Shaping a minibinder against carbon monoxide dehydrogenase

Target, a carbon monoxide dehydrogenase from Bacillota, or possibly one domain of it: MQLSYTHTFSLPREIVWKLIQNEDVLKTAIPGCKSFSRMDDGSYDVEMGLSVGPVKGVFTGQVQMTDQEEPSYYCLKVKGKGLPGEVDAVAHMHLDETENGAAVTCRMEVVVTGVLASVGQRVMGGVAKLVLGQFFKSADTEMRKLTSQV

Starting binder, 93 residues: QSEEEKEIFEEEARELFEDLMEELREILLKVFDKEEAKEIHKMGSEMYDESWEEVKEETKDDDDDYDKNFISLFLAFLLSFLSFIEREKKRRQ

A model of the two together, with the target as the first chain:
């Protein structure tokens, strides 16, 4: 499955570059993030506990940042695991200057296994777009808080 | 977020949930008999709708948490329901 998502920030590209990698920003932006910990190999271990009323879900993952070309490009390699299956994703992140800030474009390739793979690409694509949209919206909000503290 | 943006989001989210539930019906039939699959599908749909009403009550104020809570519910439901199916599949083997 392949998808693309673009979010425009009202911040200079160099600031977005630094803050989009900020652990507090990422922890806030990941849905249901219970922990976000740097591992010995430089990757991050992520635990997502999603609970709304009686409905609960658990998913864990690893995120590795590679191939950085500051301030315009980096690659994220994501591996997620839960009882219903596994997710492997590669996200190509491009940062471009805009008139009033910077645009971040995420181009993602996703492979799903297990019972999760039984869900069709239309539904999974929709889920991914909602998750990415909320990720960038939450990251934007957190970045604005961090920059307003100056 | 404007009322128009909330309405568009809700419509898109509802359509996505309906598509998911249609696919879940087929997935359930691979593990459960026809009557069991219908009952489990119905219970899942009702649980989601009840939980969604709870989310709307908790976030009825104009804050940014509306979309965030919906996405959390959707993901929690997806993971929980598929995990239930996987556990039952293994138990019946």
């Amino acid at each position: 499955m392949q998808l693309s998502y673009t979010h425009t920030f009202s911040l200079p590209r160099e600031i977005v570059w630094k803050l989009i990698q900020n652990e507090d920003v990422l922890k806030t932006a990941i849905p249901g993030c219970k922990s976000f910990s740097r591992m010995d190999d430089g990757s991050y271990d992520v635990e997502m506990g999603l609970s709304v009323g009686p409905v609960k879900g658990v998913f864990t993952g690893q995120v590795q940042m590679t191939d950085q070309e500051e301030p315009s490009y980096y690659c994220l390699k994501v591996k997620g695991k839960g009882l219903p299956g596994e997710v492997d994703a590669v996200a190509h992140m491009h940062l471009d200057e805009t008139e009033n800030g910077a645009a971040v474009t995420c181009r993602m390739e996703v492979v799903v296994t297990g019972v999760l793979a039984s869900v069709g690409q239309r539904v999974m694509g929709g889920v991914a777009k909602l998750v990415l949209g909320q990720f960038f919206k939450s990251a934007d909000t957190e970045m604005r808080k961090l920059t307003s503290q100056v | 977020q404007s009322e128009e943006e909330k309405e568009i989001f809700e419509e898109e989210a509802r359509e996505l949930f309906e598509d998911l539930m249609e696919e879940l019906r087929e997935i359930l039939l691979k593990v459960f008999d026809k009557e069991e699959a219908k009952e489990i599908h119905k219970m899942g749909s009702e649980m989601y709708d009840e939980s969604w009403e709870e989310v709307k009550e908790e976030t009825k104020d104009d804050d940014d948490d509306y979309d965030k809570n919906f996405i959390s519910l959707f993901l929690a439901f997806l993971l929980s329901f598929l995990s239930f199916i996987e556990r039952e599949k293994k138990r019946r083997q």

The site was largely hydrophobic. On the target, a helical stretch offered V123, G126, V127 and L130, strands offered L50, V52, V55 and F59, and a loop added L83 and P84. Target R122, Q134 and K137 supplied polar partners. The binder met this surface mainly with helices 1 and 3.

Binding was never measured; all structures and outcomes here were computed predictions. Each mutant was built on the template, meaning the best design so far, and compared with it.

The first mutant combined L16I and I71W. In helix 1, L16 lay against target V123, G126, V127 and L130; in helix 3, I71 touched target L130 and Q134. The pair was predicted to be strongly affinity-reducing and was dropped. No reliable complex emerged, so crowding by the bulky tryptophan was only a possibility.

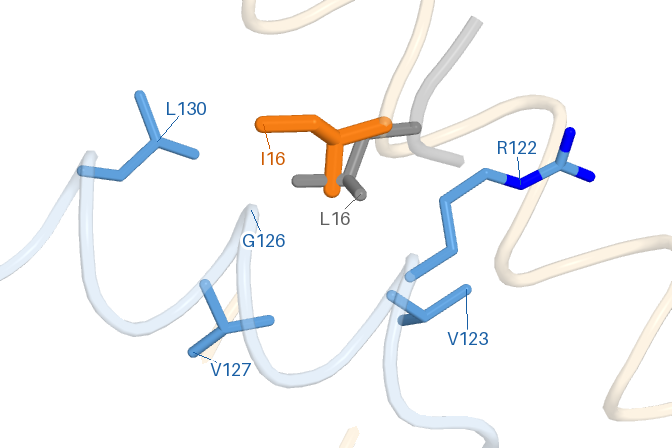
L16I beside target V123, G126, V127 and L130, with the old side chain gray, the new one orange and target residues blue. Each close-up shows one of several predicted models, with close polar atoms joined by dashes; only those that persist from model to model count as bonds in the text.

Next, L16I, facing the same target helix, came with E54Q in helix 2, where E54 grazed target G53. This mutant was predicted to bind worse and was dropped. I16 kept target G126 and L130 but lost V123 and V127, suggesting that a side chain branched near the backbone fitted less well.

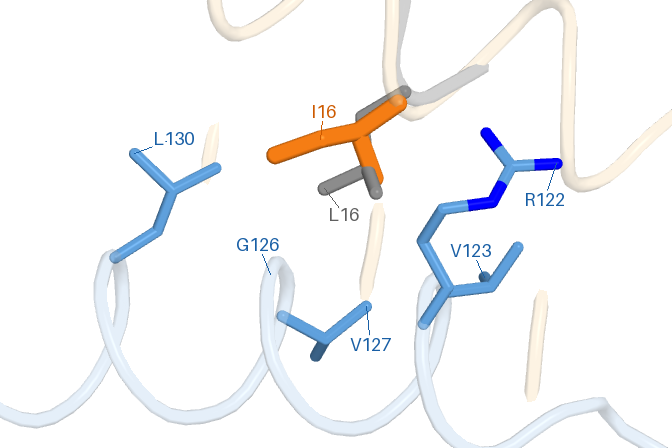
L16I near target R122, V123, G126, V127 and L130.

D67K and N69V altered helix 3, where D67 formed a salt bridge with target K137 and N69 had no lasting contact. In the prediction, the mutant roughly matched the template, which stayed. K67 put like charges together, and V69 brushed target V52. The bridge apparently contributed little, perhaps because flexible lysines can turn apart.

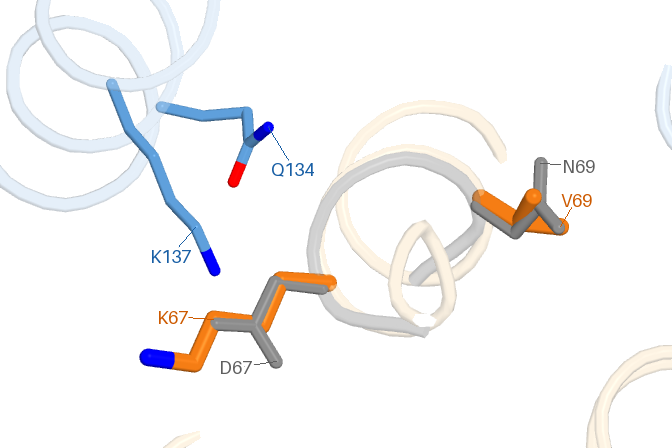
D67K and N69V with target Q134 and K137.

E23I came with L79R. In helix 1, E23 hydrogen-bonded to the backbone of target G120 and touched V123; in helix 3, L79 rested on target G57 and F59. The mutant was modelled as a looser partner and set aside. I23 touched target V119 and V123 without the hydrogen bond, R79 added target L83 and P84, and binder L75 traded target P31 and V131 for F59. The lost bond or a charge among nonpolar residues could have been responsible.

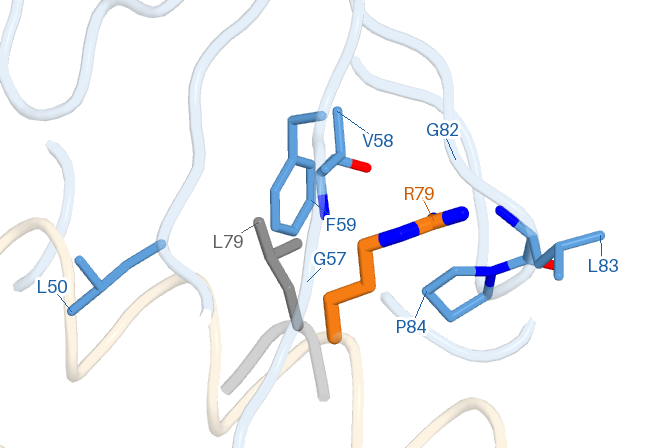
L79R among target G57, F59, L83 and P84.

L16Y replaced the leucine on the target helix, while L78M replaced a helix 3 residue that scarcely reached target V119. Relative to the template, the pair was expected to bind worse and was not kept. M78 reached target M124, but Y16 lost target V123 and V127, perhaps because its ring could not settle where leucine had.

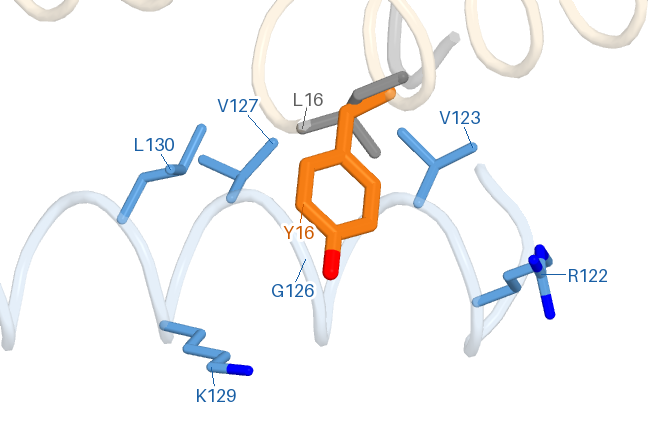
L16Y beside target V123, G126, V127 and L130.

I71T was then paired with L78M. I71 had touched target L130 and Q134, and L78 had grazed target V119. The computed effect was affinity-enhancing, and this mutant became the template. T71 kept both partners and added target P31, while M78 met target V127. Small, polar threonine may have suited its mixed surroundings, and flexible methionine may have improved packing, but neither was tested alone.

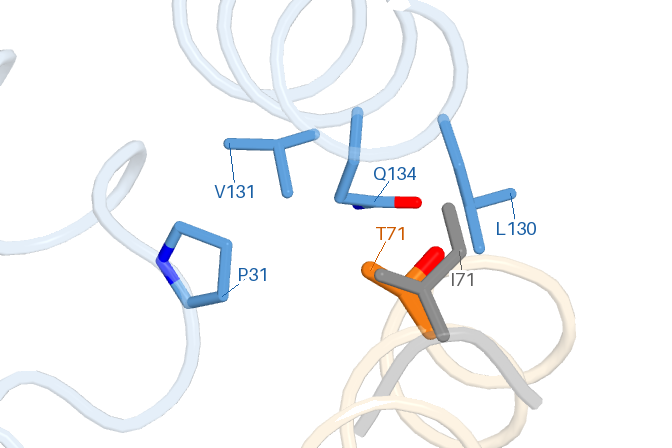
I71T with target P31, L130, V131 and Q134.

S72L and L82K both lay in helix 3. S72 skimmed target G32, L50 and V52, and L82 nestled against target V115, L116 and V119. The mutant was predicted to bind far worse and was discarded. It gave no dependable bound structure, though burying lysine in a hydrophobic patch would plausibly be costly.

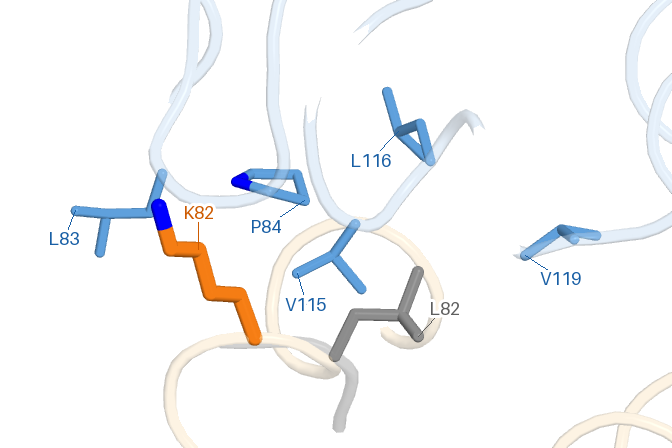
L82K near target V115, L116 and V119.

Q1M changed the binder's first residue, which brushed target K137, and F74V removed a helix 3 ring lying on target V127 and L130. With both in place, predicted binding about matched the template's, and neither was kept. V74 retained only target L130, so the ring seemed dispensable.

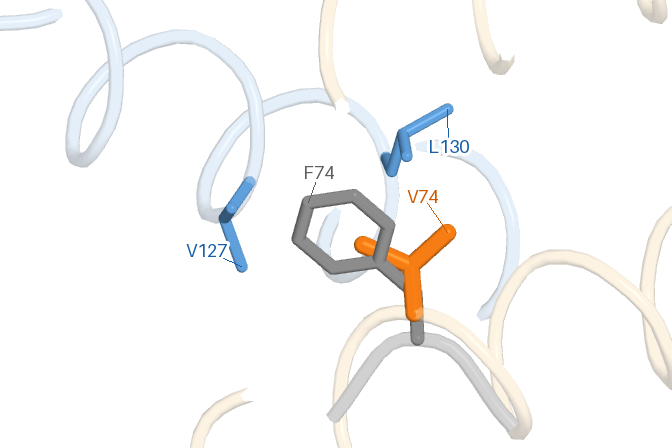
F74V with target V127 and L130.

L16K came with S72T. In this template L16 touched target V123, G126 and V127, while S72 skimmed target G32, L50 and V52. The mutant was modelled as a far looser partner and dropped. T72 settled against target L50 and V52, but K16 kept only target G126. A charge probably suited this nonpolar face poorly.

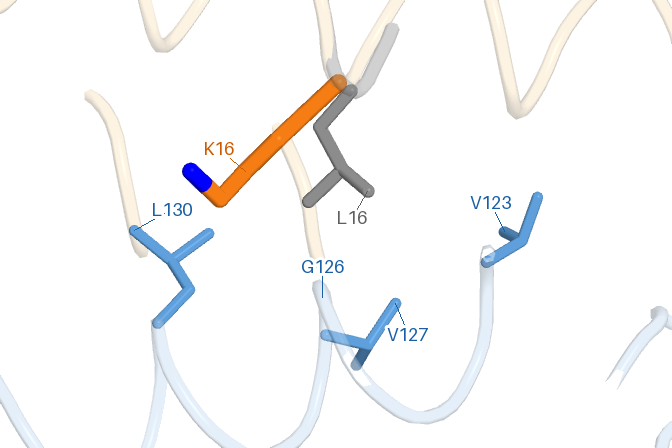
L16K beside target V123, G126, V127 and L130.

L73F and F74Y changed helix 3 neighbours, the first touching target V52 and the second target V127 and L130. The mutant was expected to bind about the same, so the template stayed. Both new rings kept those partners, suggesting some tolerance of shape here.

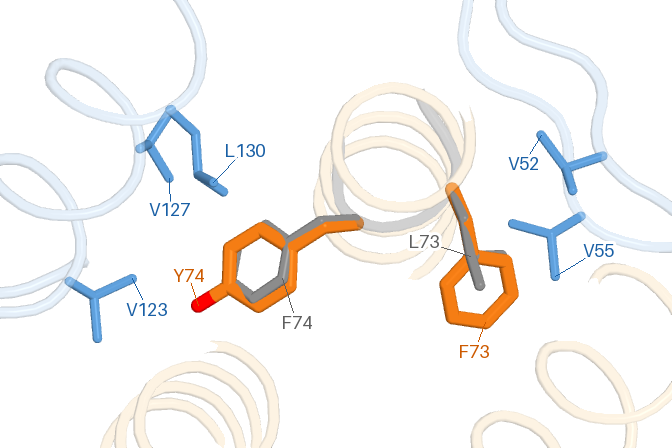
L73F and F74Y with target V52, V127 and L130.

E23D shortened the side chain bonded to the backbone of target G120, and D67Q neutralised the partner of target K137. The pair was predicted to enhance affinity and became the template. D23 kept its hydrogen bond while leaving target V123, and Q67 hydrogen-bonded to target K137. Better polar geometry was a possible reason, though the credit could not be divided.

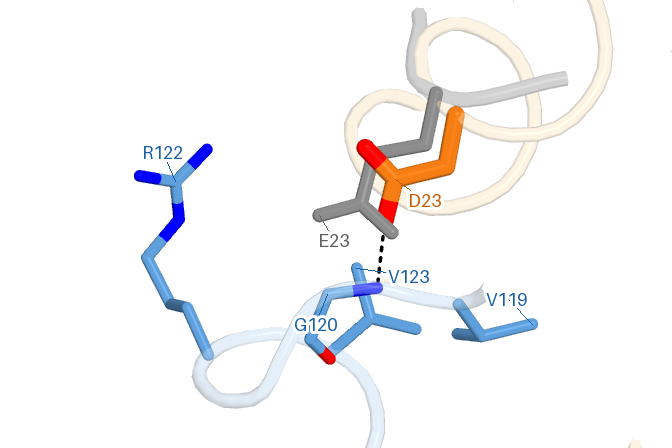
E23D near target V119, G120, R122 and V123.

S51A, in helix 2, accompanied M78R. S51 lightly touched target V52, and M78 lay on target V127. The mutant was predicted to bind far worse and was rejected. It could not be placed reliably on the target; arginine's charge in a hydrophobic setting was the likelier cause.

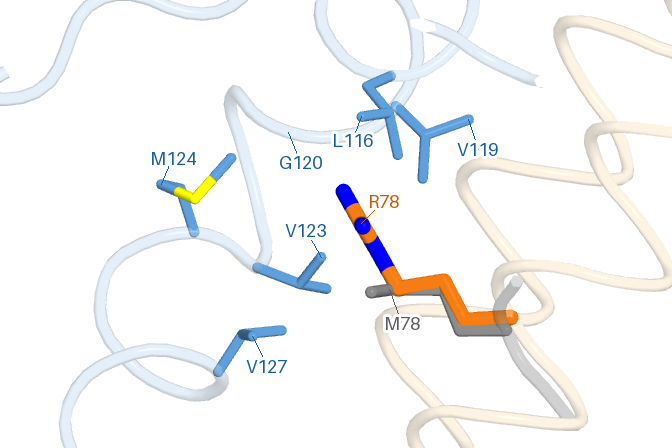
M78R among target V119, V123, M124 and V127.

E54D changed a residue with no lasting target contact, while D64P changed a loop residue salt-bridged to target K137. In the model, the mutant performed about as well as the template, which was retained. Neither new residue held a contact, again suggesting that a bridge to this lysine mattered little.

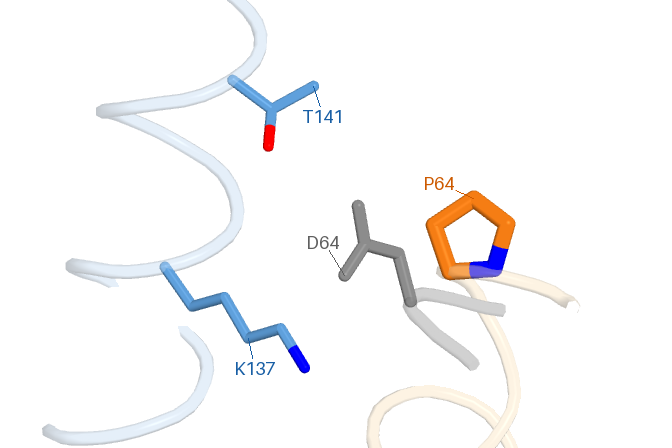
D64P with target K137 and T141.

L16Q was combined with S83Y. L16 touched target V123, G126 and V127, and S83, in binder helix 3, touched target L83. The mutant was computed to be a far looser partner and was dropped. No trustworthy complex resulted, leaving polarity at 16 and bulk at 83 as possible causes.

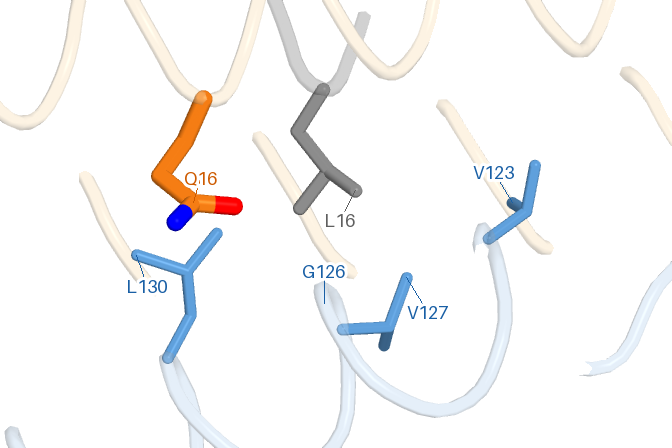
L16Q beside target V123, G126, V127 and L130.

E10L came with L79I. E10, in helix 1, had no lasting target contact, and L79 by now leaned on target L50. The mutant was expected to bind better than the template and replaced it. L10 stayed off the interface, while I79 met target G57, F59 and P84. Isoleucine's shape may have suited that patch, although an indirect effect of L10 remained possible.

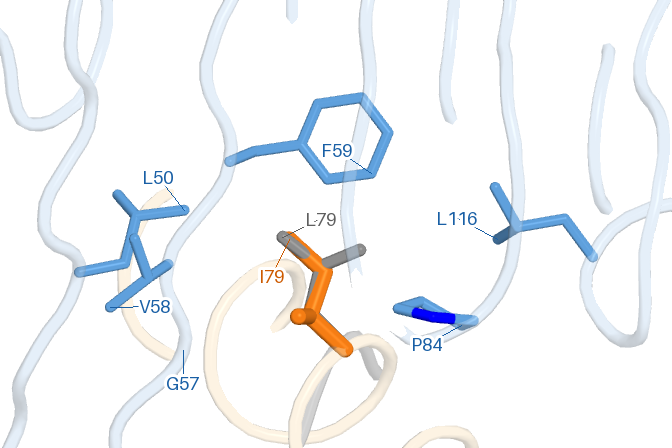
L79I among target L50, G57, F59 and P84.

D33T changed a loop residue without a steady contact, and S51L changed one that skimmed target V52, P54 and V55. The pair was predicted to be roughly affinity-neutral and was not kept. L51 rested on target V55, a contact that apparently added little.

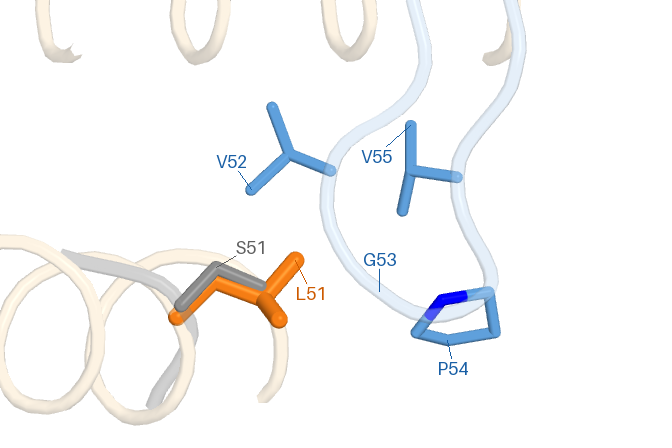
S51L near target V52, P54 and V55.

The best design carried E10L, E23D, D67Q, I71T, L78M and L79I, and was predicted to bind far better than the start, with a confidently modelled interface: QSEEEKEIFLEEARELFEDLMEDLREILLKVFDKEEAKEIHKMGSEMYDESWEEVKEETKDDDDDYQKNFTSLFLAFMISFLSFIEREKKRRQ

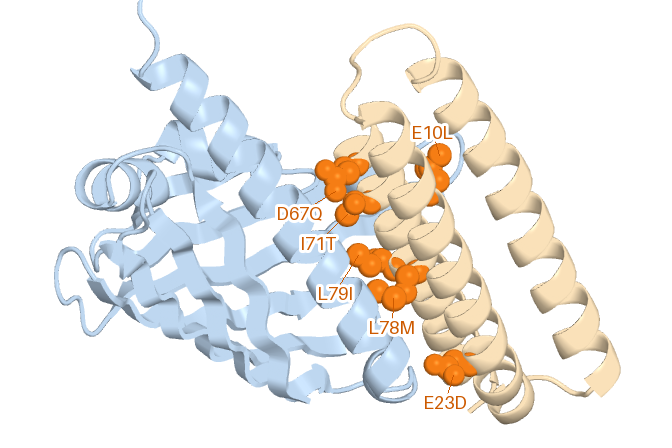
The final complex, with the target pale blue, the binder pale orange and side chains that differ from the start as orange spheres.

Overall, the predictions favored a hydrophobic face built on binder L16, L75, M78, I79 and L82, though L75 was never varied. They favored leucine at 16, threonine at 71 together with methionine at 78, and isoleucine at 79 together with leucine at 10. Around that face, they favored aspartate at 23 and glutamine at 67, hydrogen-bonded to target G120 and K137 respectively. Binder positions 73 and 74 tolerated other largely hydrophobic shapes, and salt bridges to target K137 seemed optional. Although paired changes left individual blame uncertain, the predictions argued against replacing L16, losing the hydrogen bond at 23, placing large rings at 71 or 83, and putting positive charge at 16, 78, 79 or 82.